Mutating a nanobody against an anti-sigma factor antagonist

Target, anti-sigma factor antagonist: MQKDDPLQVDVRDGSAAGTRIYQITGPITLPNLFTFQDSMRQGEPPQLAILDLTQVPYMDSAGMGSIINYFTHCQRRGIKLVIAGVSARVSELFKMTGVDTLIPMKDSIEAAEGLV

Starting nanobody (numbered sequentially along the chain, as is the target): QVQLVESGGGLVQAGGSLRLSCAASRSDIGFVIYGWYRQAPGKQRELVADILSNGKTFYADSVKGRFTIARDNAKNTAYLQMNSLKPEDTAVYYCNAVSLDGDAPGLWGQGTQVTVSS

Structure prediction before any mutation:
């Protein structure tokens, strides 16, 4: 089980204006939760937020709650949220909890932007 | 408002058992995950166990084989059965519950103290 692994959030613009890409590296868990939450809310709100979770090896219940909290934040602000890829372990978690029916998921950033 | 209330903590001798409960104040919210966490003095709060709505469980290595997480969806309650307790299990234990409902995307209880004496 995770403990001290660092979490990194890399933020960049997408191809279209108003698109923001958040690439998450490392586990989304209680020790890293504030860093994750803070990074996702900096700057001007986008119109489309793309969350790339391919480099997230796992998350705990606190991490899952943070993902859903961010989704709720986006809904209230009119931000579209799309998940662009998940690891196998996180994919299983999302399927078992129903997150994959709540939050739109695509296989890639290009697909999330509607380019493919 | 939805609140989580932990109960069942207390003082127990090493080798003993305790059962913790976490009850939600509303029965109309479906939680997709319950989690038990603990925080020992001077340490960060750490995951003990998670249980998903389909019953799948995850355990920290330090408690595998000794602790069992369970849930009763009809009562909107989670349980942590703690057997073969050790002094290093001494901590405040916190319940976390996650729903897909925007009113309760992630809730924490107030914590319940577990003290294991040698």
């Amino acid at each position: 089980m995770q403990k001290d692994d660092p979490l990194q959030v890399d933020v960049r613009d997408g191809s279209a204006a108003g698109t923001r890409i958040y690439q998450i590296t490392g586990p989304i868990t209680l020790p890293n939760l504030f860093t994750f939450q803070d990074s996702m809310r900096q700057g001007e709100p986008p119109q489309l937020a793309i969350l790339d979770l391919t480099q997230v090896p796992y998350m705990d219940s606190a991490g899952m709650g943070s993902i859903i909290n961010y989704f709720t934040h986006c809904q209230r602000r009119g931000i579209k949220l799309v998940i662009a890829g998940v690891s196998a372990r996180v994919s299983e978690l999302f399927k078992m909890t129903g997150v994959d029916t709540l939050i739109p998921m695509k296989d890639s950033i290009e697909a999330a932007e509607g380019l493919v | 408002q939805v609140q989580l209330v932990e109960s069942g903590g207390g003082l127990v001798q090493a080798g003993g058992s305790l059962r913790l409960s976490c009850a939600a104040s509303r029965s109309d919210i479906g939680f997709v995950i319950y989690g038990w966490y603990r925080q020992a003095p001077g340490k960060q709060r750490e995951l003990v166990a998670d249980i998903l709505s389909n019953g799948k469980t995850f355990y920290a290595d330090s408690v595998k084989g000794r602790f069992t997480i369970a849930r009763d969806n009809a009562k909107n309650t989670a349980y942590l059965q703690m057997n073969s307790l050790k002094p290093e299990d001494t901590a405040v234990y916190y319940c976390n519950a996650v729903s897909l409902d925007g009113d309760a995307p992630g809730l924490w209880g107030q914590g319940t103290q577990v003290t294991v004496s040698s």

The structures and binding effects below are computed by a structure prediction model, so they are presumably reasonable guesses, but none has been measured.

Variant 1. The CDR3 mutation S99P reduces predicted binding relative to the starting design, our first parent. Serine and proline alike only graze the target's I68, and the changes appear elsewhere in the loop. The backbone of binder G102 gains a hydrogen bond to target T72, but binder V98 loses target M64, and binder P105 loses target I68 and N69. Proline restricts the backbone and may reshape the loop at the expense of its packing.

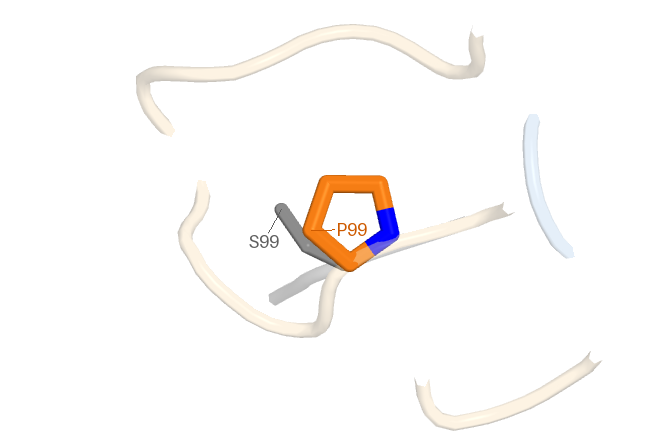
S99P, with the old side chain in gray and the new in orange; target residues are blue in the close-ups, but none is near enough to appear here. In every panel, a dashed line is a polar contact in that particular model; a bond that most other predictions lack is treated as absent in the text.

Variant 2. With N54S in CDR2, predicted binding is essentially unchanged, and the parent stays. Asparagine rests against the target's M96, while the shorter serine hardly reaches it. This contact seems to contribute little.

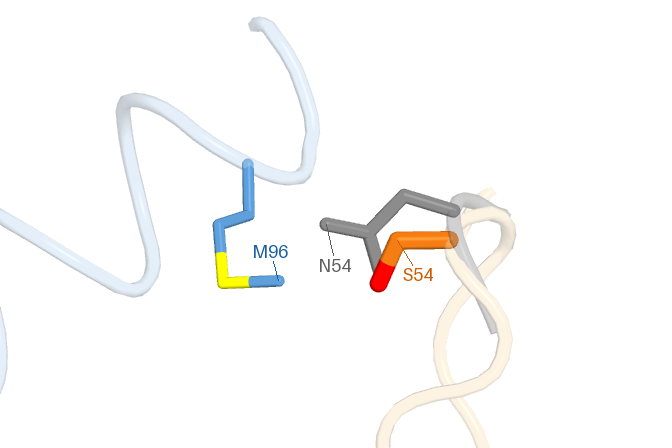
N54S beside target M96.

Variant 3. K56R, also in CDR2, leaves predicted affinity about the same and is not kept. Arginine preserves the positive charge and long side chain of lysine, and either one forms a salt bridge with target E92 and lies against target M96. Binder D50 loses its packing and backbone hydrogen bond with target S61, at no evident cost.

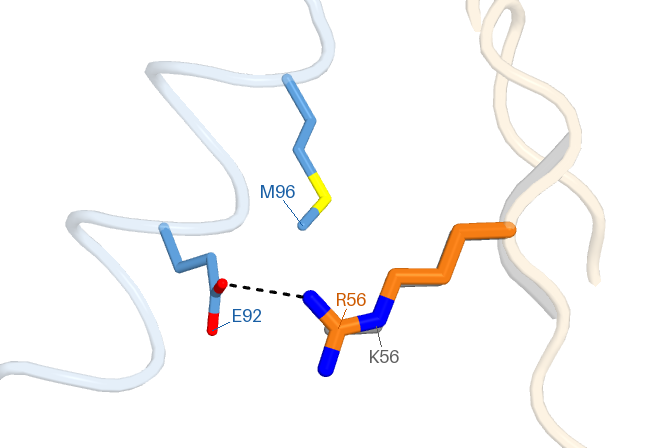
K56R with target E92 and M96.

Variant 4. N54W is predicted to bind more weakly than the parent. Despite its size, tryptophan makes only marginal contact with target M96, and binder D50 no longer sits snugly against target S61. Serine thins the M96 contact without penalty, so the likelier problem is a bulky ring that finds no useful place here.

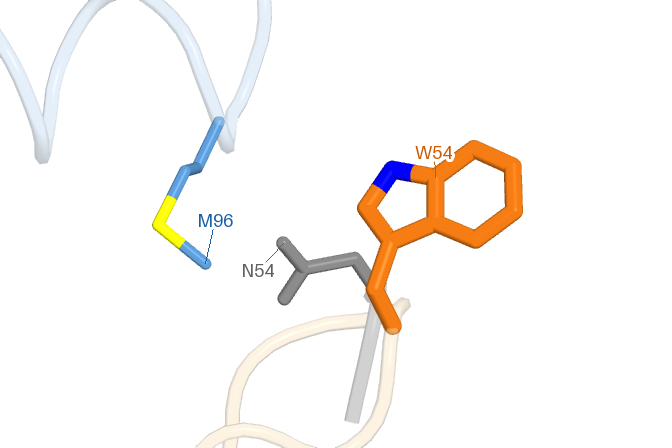
N54W next to target M96.

Variant 5. The modelled interface deteriorates sharply with D50T in CDR2. Aspartate nestles against target S61 and hydrogen bonds to both its side chain and its backbone. Threonine, uncharged and branched close to the backbone, holds no lasting contact with the target. Binder V98 also loses target M64, and binder P105 loses target N69. The carboxylate probably suits the hydrogen bond donors of S61, and replacing it may unsettle CDR3 as well.

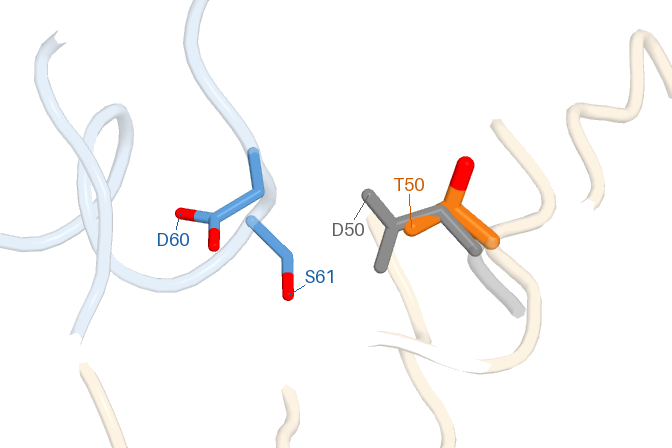
D50T with target D60 and S61.

Variant 6. The CDR1 mutation V32I makes no real difference to predicted affinity, so the parent is retained. Both branched hydrophobic residues lean on target T97, and the added carbon finds no new partner. Binder D50 again loses its packing against target S61, which by itself appears to matter little.

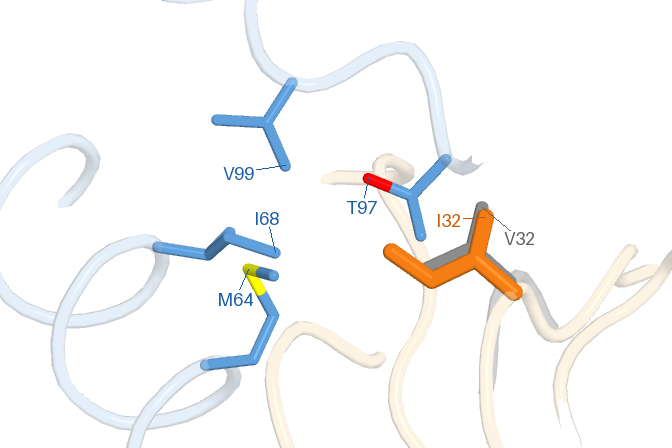
V32I among target M64, I68, T97 and V99.

Variant 7. Predicted affinity decreases with I33T, at the next position in CDR1. Isoleucine fits against target S61, M64 and T97, whereas threonine only brushes them, and binder V98 loses its contact with S61 too. A smaller, more polar side chain presumably leaves the nonpolar surface around M64 poorly covered.

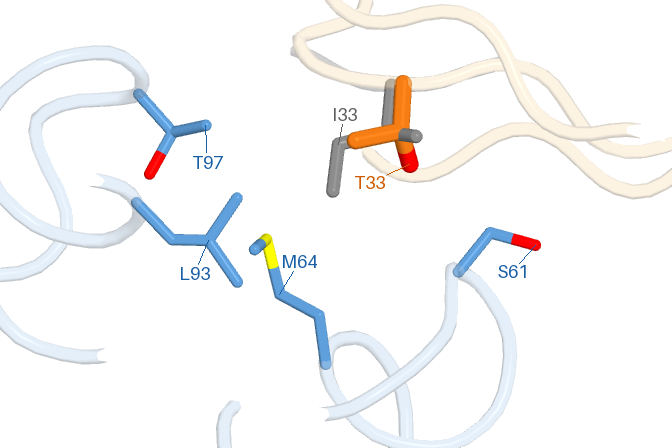
I33T with target S61, M64, L93 and T97.

Variant 8. V32H greatly reduces predicted binding. Valine lies against target T97, but with histidine the model cannot place the binder reliably, so there are no new contacts to compare. Since isoleucine is tolerated, one reasonable inference is that this spot accepts aliphatic side chains more readily than a polar ring.

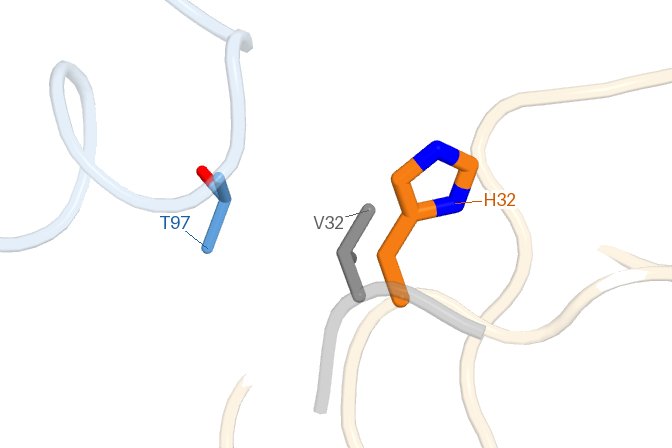
V32H near target T97.

Variant 9. For V98I in CDR3, predicted affinity is lower. Valine sits against S61, M64 and G65 on a target helix. Isoleucine keeps S61 and G65 but loses M64, and binder P105 comes away from target N69. Glycine has no side chain, so a partner can approach the helix closely, and even one added carbon may disturb such a fit.

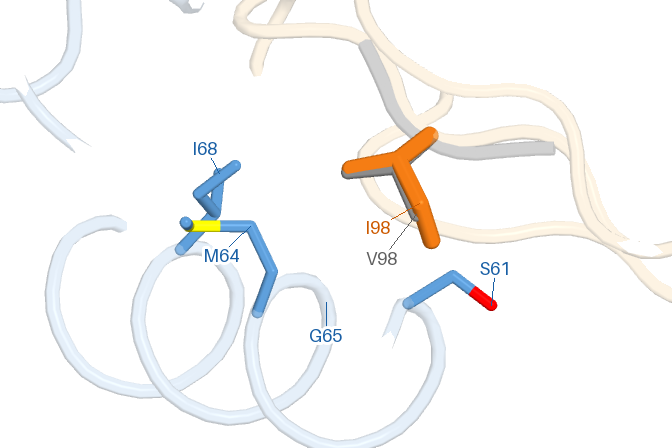
V98I with target S61, M64, G65 and I68.

Variant 10. S99I is predicted to bind much more weakly. Like serine, isoleucine only skims target I68. As with proline, the backbone of binder G102 gains a hydrogen bond to target T72 while binder V98 loses target M64; binder D50 also loosens against target S61. Both replacements suggest that serine supports a favorable loop shape, although the contacts do not explain why isoleucine costs more.

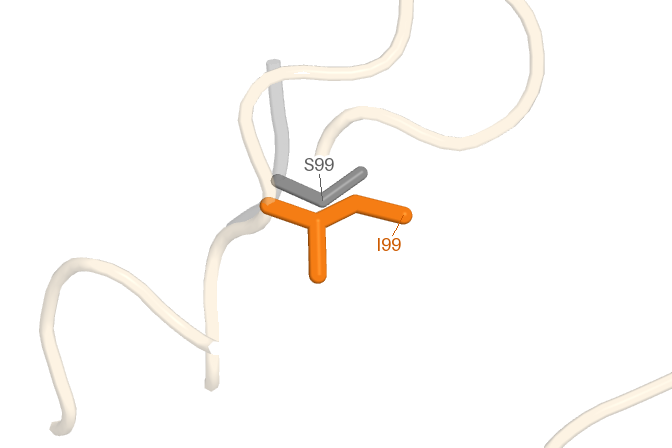
S99I, with no target residue near enough to be drawn.

Variant 11. Predicted affinity falls steeply with L100P in CDR3. The parent's leucine reaches target I68, G98 and L102, a largely hydrophobic patch, while the variant yields no dependable model of the complex. Proline has a shorter reach, lacks a backbone NH and constrains the loop, and any of these could contribute.

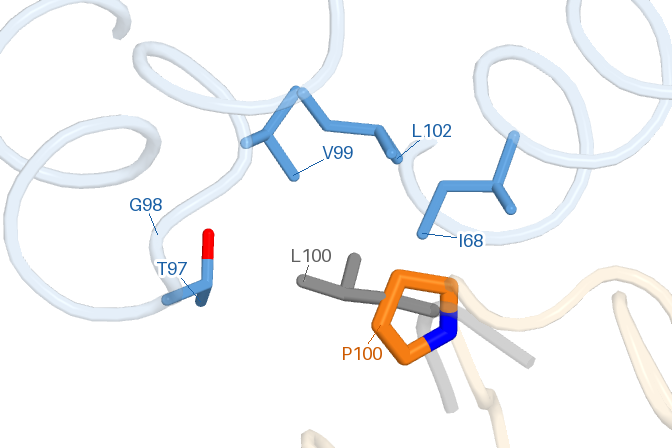
L100P with target I68, T97, G98, V99 and L102.

Variant 12. With I33Y, predicted binding is strongly reduced. Isoleucine's contacts with target S61, M64 and T97 give way to a complex too uncertain to interpret. Tyrosine brings both an aromatic ring and a hydroxyl that needs a hydrogen bond partner if buried, and this variant alone cannot separate their effects.

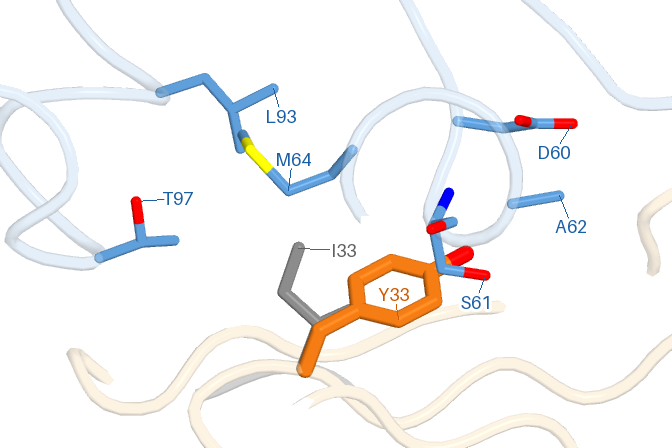
I33Y laid onto the parent's pose, with target D60, S61, A62, M64, L93 and T97.

Variant 13. L52N in CDR2 leaves predicted binding about where it was, and the parent stands. Leucine makes hydrophobic contact with target L93 and M96, while asparagine keeps only a faint touch on M96. Binder Y37 loses its packing against target D60, and binder D50 loses its hydrogen bonds to target S61, so those bonds are not always essential. A new hydrogen bond from binder S53 to the backbone of target M96 may offset the losses.

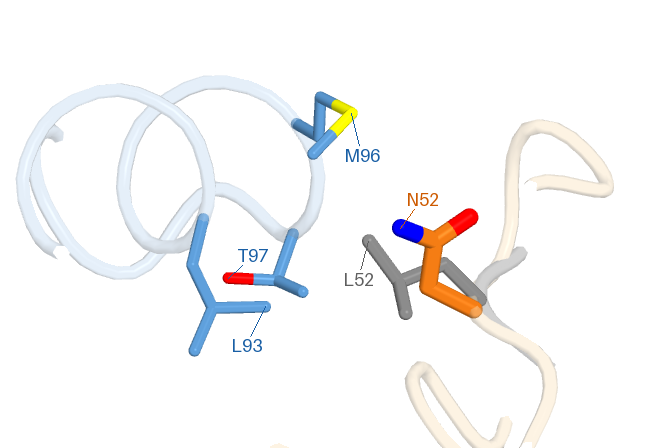
L52N with target L93, M96 and T97.

Variant 14. Predicted affinity increases with G106N in CDR3, and this variant becomes the parent. Glycine has no persistent contact with the target, but asparagine settles against target G65 and N69. Binder P105 gives up N69, and binder V98 gives up target S61. The gain probably comes from covering more of the helix with a modest polar side chain, which suits the polar surface at N69.

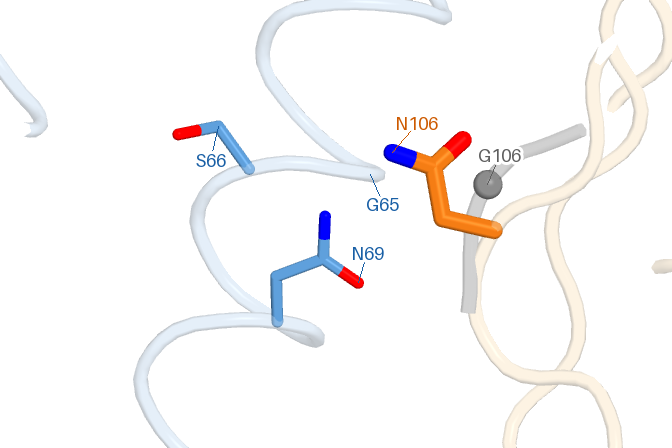
G106N with target G65, S66 and N69.

Variant 15. Adding I33F improves the modelled interface, and the new parent carries both G106N and I33F. Phenylalanine keeps isoleucine's contacts with target S61 and M64, gives up T97, and extends to D60 and L93. Binder N96 now also rests against target S61, while binder L100 loses target I68. The broad nonpolar ring seems to fill this site better. That points to the hydroxyl as tyrosine's problem, with the caveat that I33Y was made without G106N.

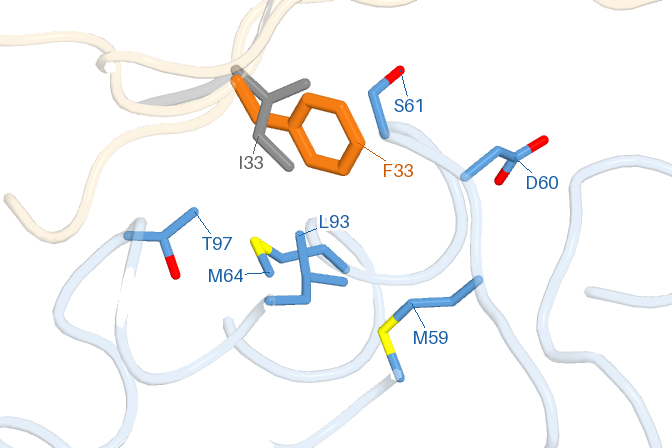
I33F with target M59, D60, S61, M64, L93 and T97.

Variant 16. Predicted binding is effectively unchanged by P105G in CDR3, which is not carried forward. Proline lies against target I68, and glycine scarcely meets it. Meanwhile binder N106 gains a hydrogen bond to the backbone of target G65. A more flexible loop may be trading one interaction for another of similar value.

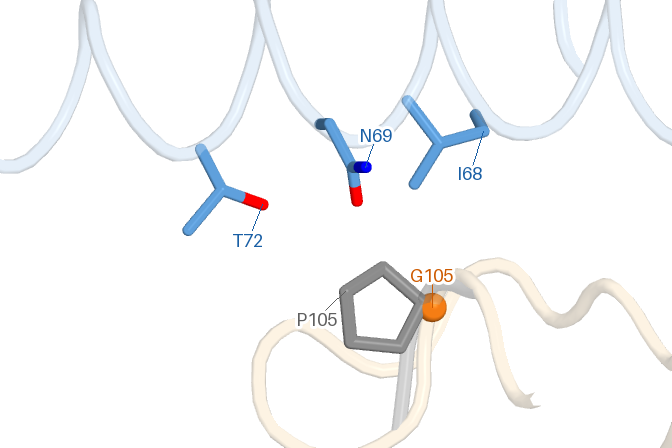
P105G with target I68, N69 and T72.

Variant 17. Predicted affinity is much lower with L52F, and the parent is retained. Phenylalanine keeps leucine's contacts with target L93 and M96 and adds T97, and binder Y37 gains a hydrogen bond to the backbone of target S61. However, binder F33 loses target L93, binder N96 loses its packing against target S61, and binder V98 loses target M64. The new ring may crowd F33, which uses the same part of the target. Asparagine was tolerated on the earlier parent, so excess bulk seems to matter more here than hydrophobicity.

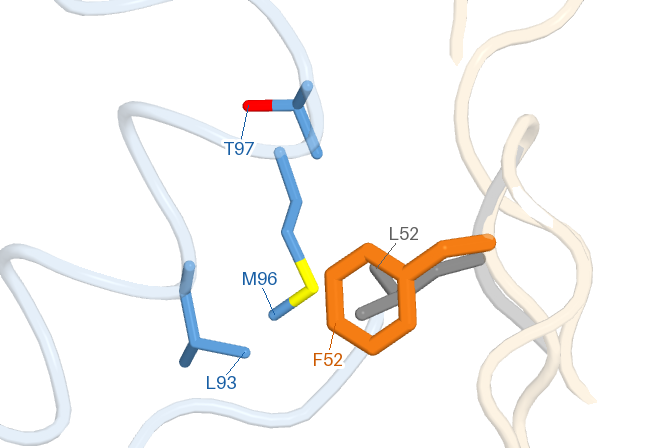
L52F with target L93, M96 and T97.

The best design overall is variant 15, carrying I33F and G106N. It is predicted to bind more tightly than the starting nanobody, and its interface is modelled with moderate confidence.

Final sequence: QVQLVESGGGLVQAGGSLRLSCAASRSDIGFVFYGWYRQAPGKQRELVADILSNGKTFYADSVKGRFTIARDNAKNTAYLQMNSLKPEDTAVYYCNAVSLDGDAPNLWGQGTQVTVSS

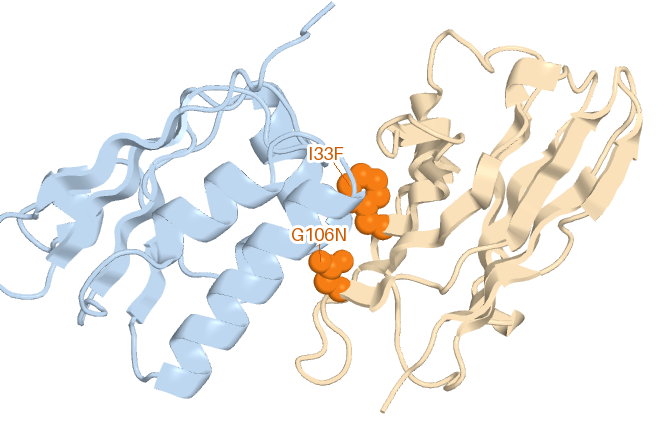
The final complex, with the target in pale blue, the binder in pale orange and the side chains that differ from the start as orange spheres.

The predictions favor a binder that covers the target's helical surface from S61 to N69, along with L93, M96 and T97, using closely fitted side chains. Binder position 33 does best with phenylalanine, against target M64 and L93. Position 32 takes valine or isoleucine, and position 100 is best left as leucine, near target L102. Valine suits position 98, and every variant seen to lose its contact with target M64 is predicted to bind more weakly.

Around this hydrophobic core, the predictions favor asparagine at binder position 106, against target G65 and N69, and serine at 99. Aspartate is preferred to threonine at 50, although it shows no steady target contact in the final model. There, binder Y37 and N96 supply the hydrogen bonds to the target's D60 to A62 stretch, and binder R45, W108 and Y37 cover target L30; none of these residues was mutated. Binder positions 54, 56 and 105 tolerate serine, arginine and glycine, respectively.

The changes to avoid, according to the predictions, are large rings at binder positions 52 and 54, histidine at 32, threonine or tyrosine at 33, isoleucine at 98 or 99, and proline at 99 or 100. Added contacts appear to help only when the neighboring residues keep most of their fit.